# Editing a nanobody against a Bacillus wiedmannii CdiI protein

The target was the CdiI immunity protein domain-containing protein from Bacillus wiedmannii.

Target sequence: MDKIPPILLTNIDTLDAVFQFLAGTFHQDTFYEDALKELLEETHKEYLQDAIVFLSEFLKNDYSSEEKREYIRYSADGIYFEGLEITPLEWLENIVEILKQTVRVY

Starting nanobody, numbered sequentially along the chain: EVQLQESGGGLVQAGGSLRLSCAASGSISKYFQTGWYRQAPGKQREVVAVIYSSGSTNYVDSVKGRFTISRDNAKNTVYLQMNSLKPEDTAVYYCNVLSLSLPPEEEWGKGTLVTVSS

Every structure and binding outcome here is a computed prediction, and none was measured at the bench.

## 1. Leu102 to Ser

The first edit changed Leu102 to Ser in the binder's CDR3, where the leucine lay against target Tyr32 and Asn94. The modelled interface was plausibly far less stable afterward, so the start remained the working design. No reliable pose emerged. Serine is small and polar, and probably could not replace leucine's nonpolar contact with the aromatic ring.

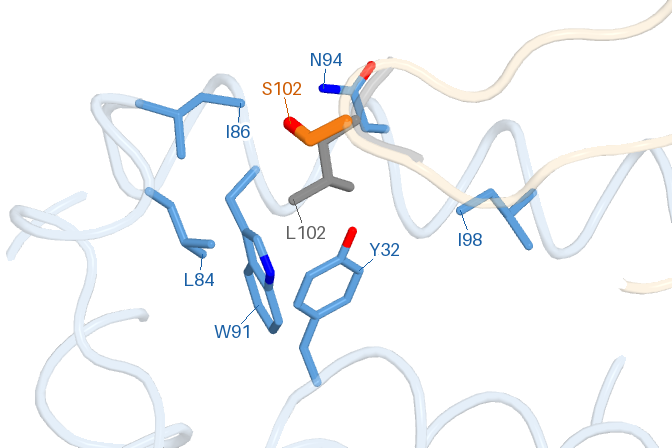
Leu102 to Ser, overlaid on the earlier pose near target Tyr32, Trp91 and Asn94, with the old side chain gray, the new one orange and target residues blue. The close-ups each come from a single predicted structure, whose polar contacts are dashed; some don't hold up in repeat predictions, and the text doesn't count them.

## 2. Leu100 to Phe, Glu106 to Tyr

Binder Leu100 touched target Glu33, Lys37 and Ile98, and its backbone hydrogen-bonded to target Tyr32. Binder Glu106 met target Gln101 and formed a salt bridge with Arg104. Relative to the working design, predicted binding deteriorated, and both edits were dropped. The variant's placement was uncertain. Crowding by the phenylalanine or loss of the charge pair could have been responsible.

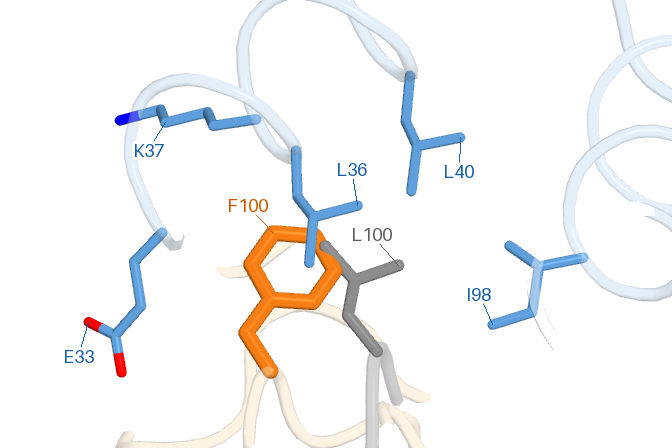
Leu100 to Phe among target Glu33, Lys37 and Ile98.

## 3. Tyr52 to Phe, Ser56 to Gly, Leu100 to Phe, Pro104 to Trp

In CDR2, Tyr52 rested on target Glu41, which Ser56 only grazed. In CDR3, Leu100 sat by target Glu33, Lys37 and Ile98, and Pro104 covered Asn94, Glu97 and Ile98. As I read the prediction, this set was a large loss for binding. It gave no trustworthy pose. I suspect the added rings overfilled the space around target Ile98, though the CDR2 edits may also have contributed.

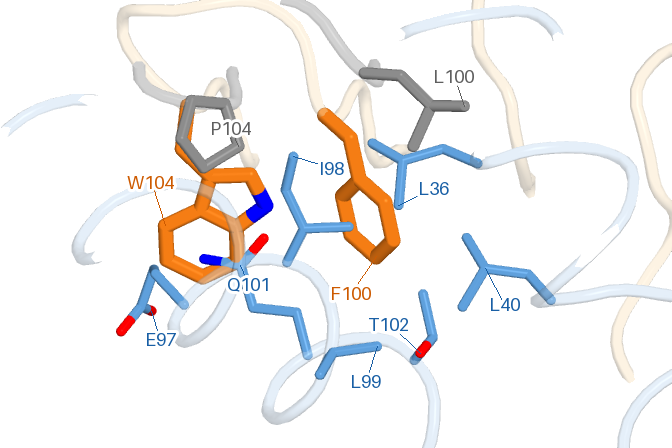
Leu100 to Phe and Pro104 to Trp, overlaid on the earlier pose near target Leu36, Glu97 and Ile98.

## 4. Phe32 to Gly, Pro103 to Asn

Phe32, in CDR1, lay across target Lys37, Leu40 and Glu41, while CDR3's Pro103 just brushed Asn94. This variant was predicted to bind much more weakly than the working design. Its position on the target was unresolved. Glycine removed the whole ring, and giving up proline may also have loosened CDR3.

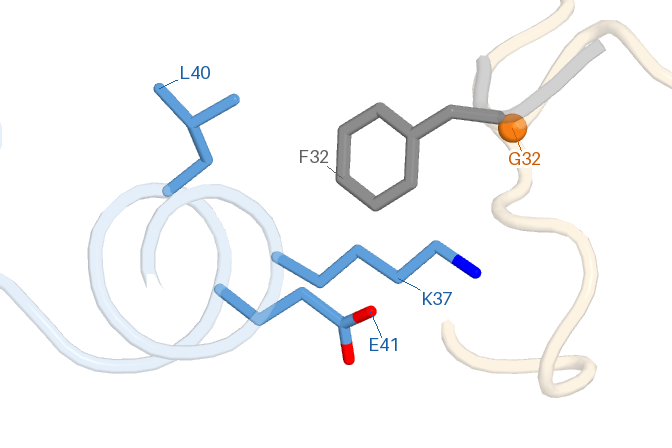
Phe32 to Gly, overlaid on the earlier pose beside target Lys37, Leu40 and Glu41.

## 5. Phe32 to Leu

Here the binder's ring over target Lys37, Leu40 and Glu41 was exchanged for a branched aliphatic side chain. The computed interface was plausibly far less stable, and the edit was discarded. There was no dependable pose to inspect, but this lone edit suggested that hydrophobicity was not enough. The helix surface probably suited a broad, flat ring.

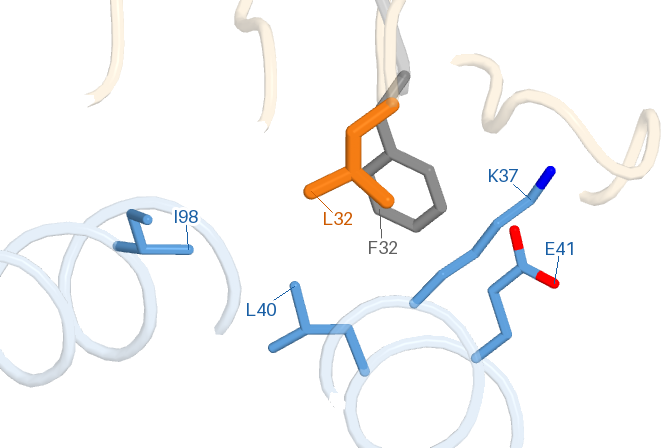
Phe32 to Leu beside target Lys37, Leu40 and Glu41.

## 6. Phe32 to Tyr, Val50 to Arg, Asn58 to Gly, Tyr59 to Phe

Of these binder residues, only Phe32 had steady contacts, with target Lys37, Leu40 and Glu41. The others were in CDR2. Predicted binding improved, and the variant became the working design with all four edits.

Binder Tyr32 stayed against target Lys37 and Leu40 and hydrogen-bonded to Glu41, while Arg50 reached target Tyr106. Gly58 and Phe59 made no lasting contact. Binder Tyr52 lost its packing on Glu41, as did Glu106 on Gln101. Keeping the ring while adding a donor for a carboxylate is an attractive explanation, but Arg50's longer reach could have mattered as much.

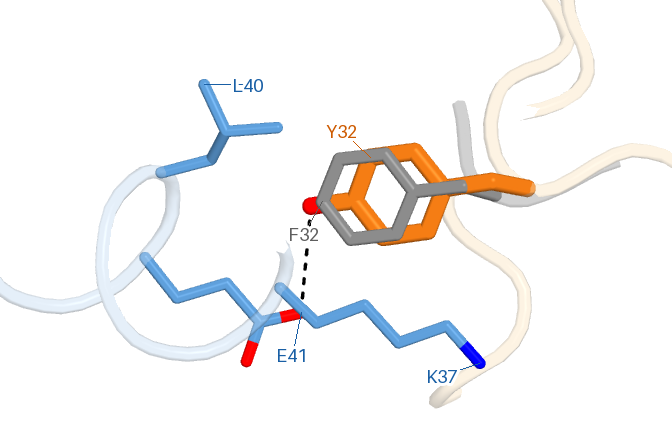
Phe32 to Tyr beside target Lys37, Leu40 and Glu41.

## 7. Tyr52 to Phe, Ser101 to Val

Binder Tyr52 now only skimmed target Tyr106, and Ser101 in CDR3 lightly touched target Tyr32 and Ile98. To my eye, the prediction showed a heavy loss for binding, and neither edit was kept. No clear pose was found. Both edits removed a hydroxyl, but such faint original contacts do not explain the result.

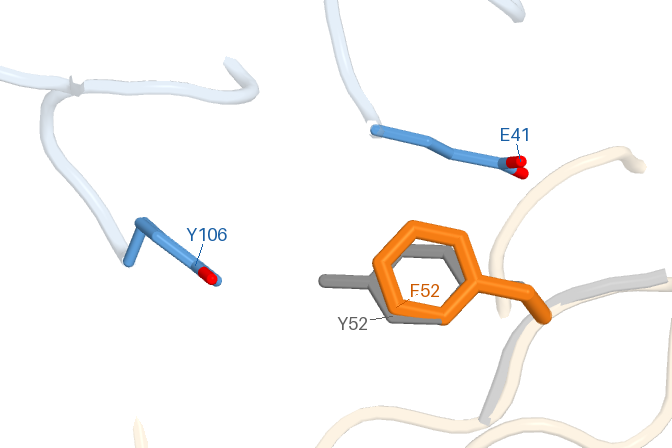
Tyr52 to Phe, overlaid on the earlier pose near target Glu41 and Tyr106.

## 8. Leu100 to Ile, Leu102 to Ser

Binder Leu100 packed against target Glu33 and Lys37, and Leu102 against target Tyr32 and Asn94. The variant was expected to bind far more weakly than the working design. It could not be placed with confidence. Ser102 had already been costly alone, so this said little about isoleucine at 100.

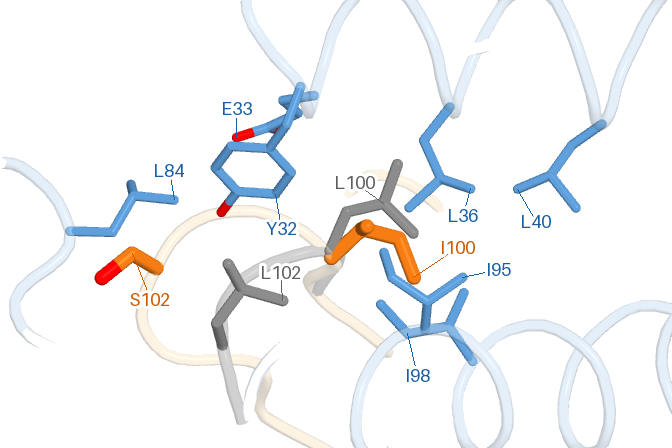
Leu100 to Ile and Leu102 to Ser, overlaid on the earlier pose near target Tyr32, Glu33 and Ile98.

## 9. Ser53 to Gln, Leu102 to Phe, Pro103 to Ser, Glu106 to His

Binder Leu102 made the substantial contacts here, with target Tyr32 and Asn94. Ser53, Pro103 and Glu106 merely grazed target Lys37, Asn94 and Gln101, respectively. The predicted interface was plausibly much less stable, and the set was dropped. With no settled pose, I can only guess that phenylalanine fitted the leucine's site poorly or that the loop missed its proline.

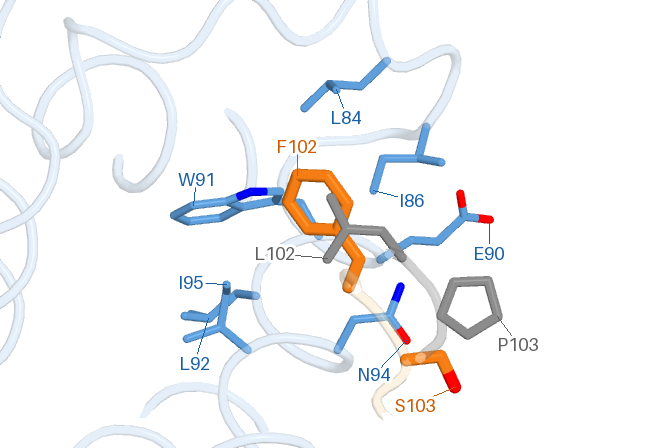
Leu102 to Phe and Pro103 to Ser, overlaid on the earlier pose near target Ile86, Trp91 and Asn94.

## 10. Arg50 to Trp, Ser53 to Asp

In CDR2, Arg50 lay against target Tyr106, and Ser53 was at the fringe of Lys37. Against the working design, computed binding improved, and both edits were carried forward.

Trp50 packed on target Val105. Asp53 formed a salt bridge with target Lys37, though it also sat near the like-charged Glu41. Elsewhere, binder Tyr52 regained target Glu41, Leu98 met Thr102, and Pro104 met Gln101. The indole plausibly offered a broad nonpolar face to the target's C-terminal end, but this variant could not separate its effect from the aspartate's.

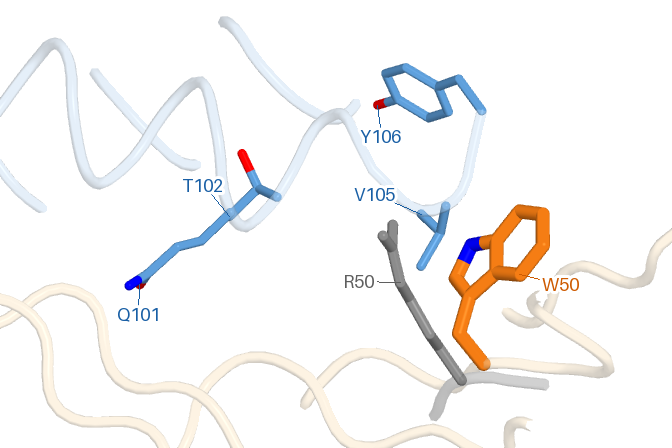
Arg50 to Trp near target Thr102, Val105 and Tyr106.

## 11. Gln33 to Asp

Gln33, in the binder's CDR1, rested against target Val105. I read the prediction for aspartate as a gain for binding, and this variant became the working design.

Asp33 touched target Thr102 and formed a salt bridge with Arg104. That arginine also hydrogen-bonded to the binder's framework Tyr37 and packed against Val47 and Trp50, both of which let go of target Val105. Binder Asp53 lost its bridge to Lys37. Since this was the only edit, the credit is clear, and the likely reason is that the negative charge held Arg104 where several binder residues could gather around it.

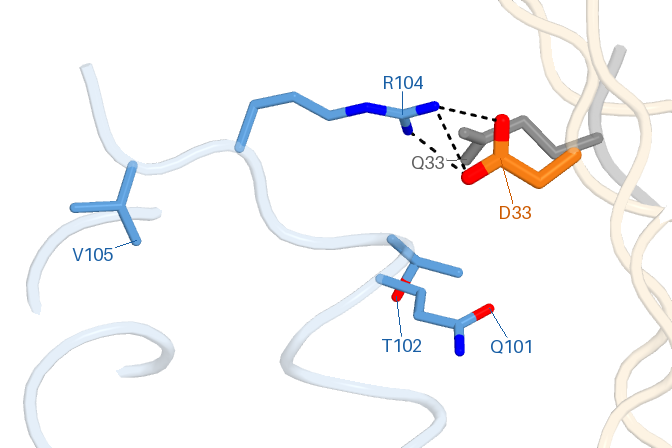
Gln33 to Asp near target Thr102, Arg104 and Val105.

## 12. Trp50 to Val

This edit restored the binder's original residue where Trp50 now spanned target Arg104 and Tyr106. The variant was predicted to bind much more weakly than the working design, so tryptophan stayed.

Val50 still touched Arg104 but no longer reached Tyr106. Binder Asp33 lost target Thr102 and Tyr52 lost Leu40, while Asp53 recovered its Lys37 bridge along with the unfavorable approach to Glu41. Valine was probably too small to replace a ring system well suited to lying against arginine and tyrosine.

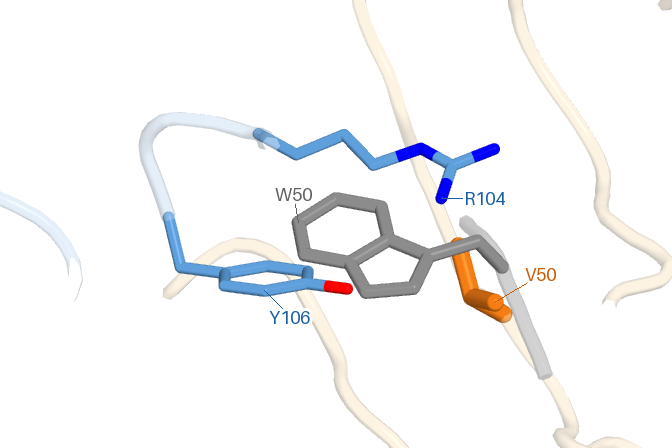
Trp50 to Val beside target Arg104 and Tyr106.

## 13. Asp33 to Tyr, Leu98 to Ser, Pro104 to His, Glu106 to His

Binder Asp33 held target Thr102 and Arg104. In CDR3, Leu98 lay on target Gln101, Pro104 covered Glu97 and Ile98, and Glu106 hardly reached Gln101. The modelled interface was plausibly far less stable, and nothing was retained. No credible pose resulted. Removing the arginine's charge partner and altering the CDR3 packing were both likely costs.

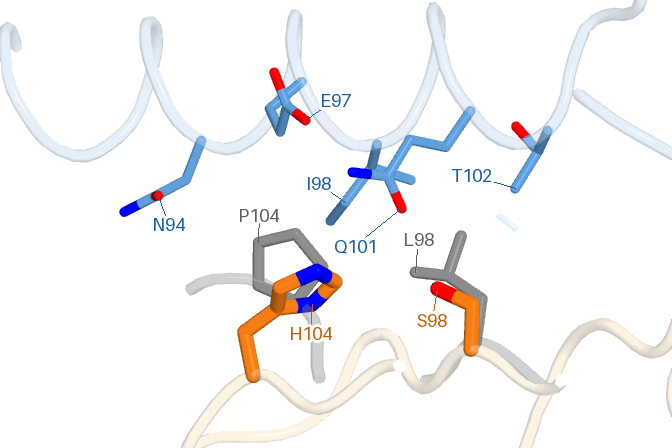
Pro104 to His and Leu98 to Ser, overlaid on the earlier pose near target Glu97, Ile98 and Gln101.

## 14. Tyr32 to Ile, Leu100 to Tyr

Binder Tyr32 covered target Lys37, Leu40 and Glu41, with a hydrogen bond to the last, and Leu100 met Glu33 and Lys37. Predicted binding fell steeply relative to the working design. The pose was indeterminate. Isoleucine offers neither ring nor hydroxyl, echoing the result with leucine at 32, and tyrosine may have been too bulky at 100.

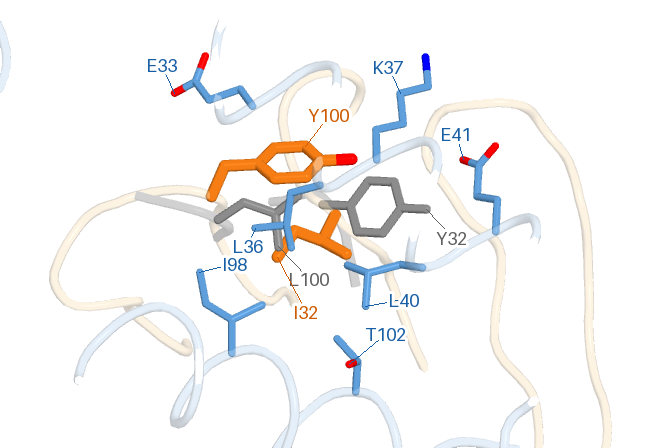
Leu100 to Tyr and Tyr32 to Ile near target Glu33, Lys37, Leu40 and Glu41.

## 15. Trp50 to Val, Glu105 to Tyr

Binder Trp50 lay against target Arg104 and Tyr106, whereas Glu105 in CDR3 had no persistent contact. In my reading of the prediction, this pair was a major loss for binding, and it was set aside.

Neither new residue engaged the target steadily. Binder Tyr32 lost its hydrogen bond to Glu41, Asp33 lost Thr102, and Tyr52 lost Leu40. Binder Leu100 gained target Ile98, and Asp53 again paired with Lys37 close to Glu41. As in variant 12, the missing indole was the likely cause, and the returning salt bridge did not compensate.

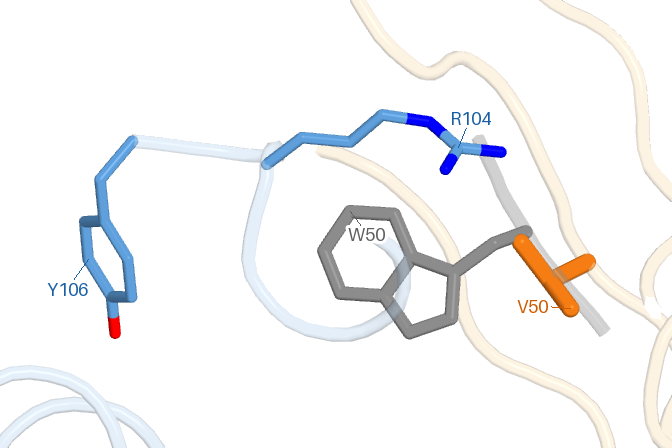
Trp50 to Val beside target Arg104 and Tyr106.

## 16. Ser56 to Gly, Leu100 to Glu

Binder Ser56 only brushed target Glu41, while Leu100 packed against Glu33 and Lys37. This variant was computed to bind far more weakly than the working design. It found no convincing pose. Although target Lys37 might seem a partner for glutamate, the new charge would also sit near Glu33 and nonpolar residues, which I think the likelier problem than the glycine.

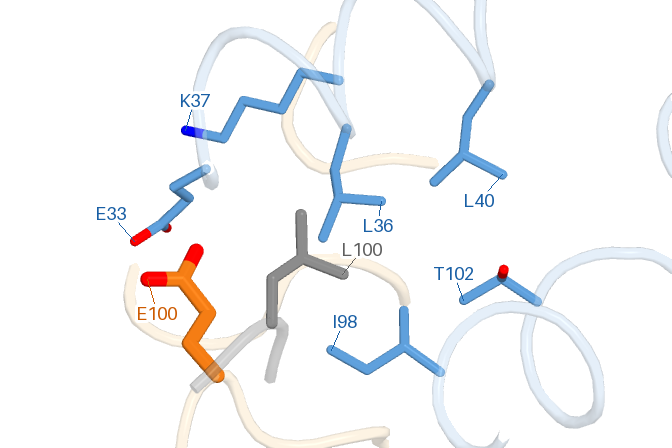
Leu100 to Glu, overlaid on the earlier pose near target Glu33, Leu36, Lys37 and Ile98.

## 17. Tyr32 to Asp, Leu102 to Ala

Binder Tyr32 lay over target Lys37, Leu40 and Glu41, and Leu102 against target Tyr32 and Asn94. The predicted interface was plausibly much less stable, and both edits were dropped. The binder's placement was unreliable. Aspartate would set a negative charge beside Glu41, and alanine would give up most of the leucine's packing, so either could have sufficed.

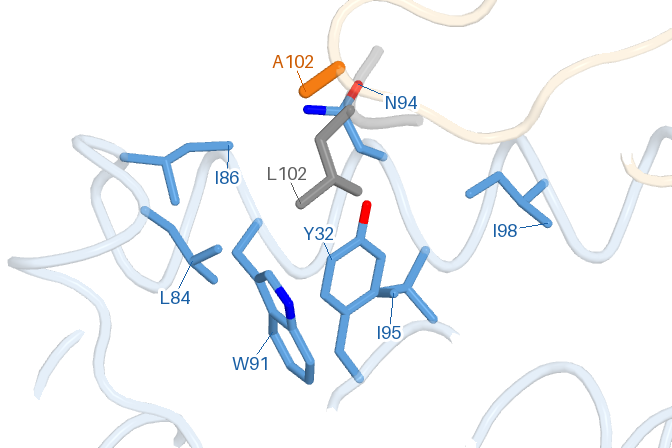
Leu102 to Ala, overlaid on the earlier pose near target Tyr32, Trp91 and Asn94.

## 18. Asp53 to Ser, Leu102 to Ala

Binder Asp53 was by now only marginally in touch with target Lys37, while Leu102 still lay against target Tyr32 and Asn94. Expected binding deteriorated sharply, leaving the working design unchanged. No firm pose emerged. Given Asp53's weak contact and the earlier result with Ser102 alone, shortening the leucine was the more probable cause.

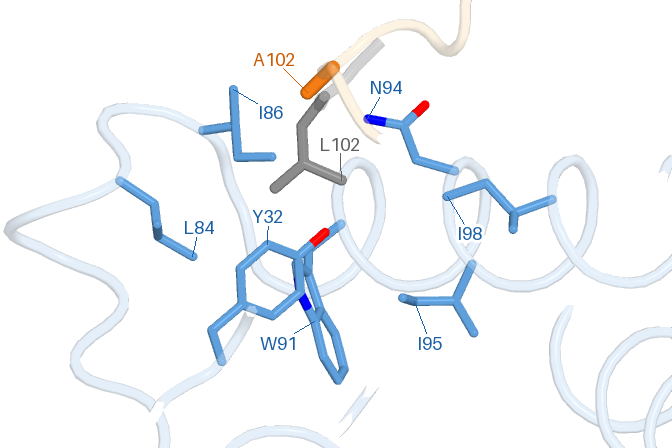
Leu102 to Ala near target Tyr32, Trp91 and Asn94.

## The final design and what this target wants

The best design overall was variant 11, which differed from the start by Phe32 to Tyr, Gln33 to Asp, Val50 to Trp, Ser53 to Asp, Asn58 to Gly and Tyr59 to Phe. It was predicted to bind far better than the start, with moderate confidence in its interface.

Final sequence: EVQLQESGGGLVQAGGSLRLSCAASGSISKYYDTGWYRQAPGKQREVVAWIYDSGSTGFVDSVKGRFTISRDNAKNTVYLQMNSLKPEDTAVYYCNVLSLSLPPEEEWGKGTLVTVSS

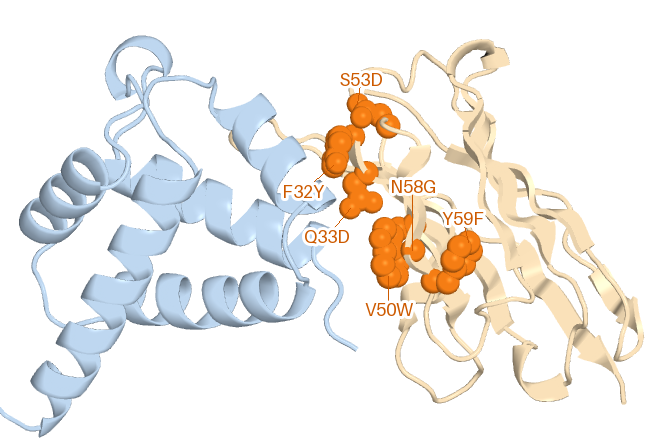
The final complex, with the target pale blue, the binder pale orange and side chains that differ from the start as orange spheres.

At the target's C-terminal end, the predictions favored surrounding Arg104, with aspartate at binder position 33 to pair with its charge and tryptophan at 50 to cover it and Tyr106. Single edits supported both choices. The binder's framework Tyr37 and Val47 also held the arginine, and Val60 met target Tyr106.

Over target Lys37, Leu40 and Glu41, they favored an aromatic ring at binder position 32. Tyrosine added a hydrogen bond to Glu41, though its advantage over phenylalanine was never isolated. Binder Tyr52 packed alongside, and Ser54 also hydrogen-bonded to Glu41. Asp53, Gly58 and Phe59 came along without separate evidence of benefit.

In CDR3, they favored the original nonpolar residues: Leu100 against target Glu33 and Lys37, Leu102 against target Tyr32 and Asn94, Leu98 on Gln101, and Pro104 on Glu97 and Ile98. The evidence was firmest for Leu102, since the others were changed only in combination.

The predictions argued against losing the ring at 32, shrinking 50 or 102, and, more tentatively, putting an aromatic ring or a negative charge at 100.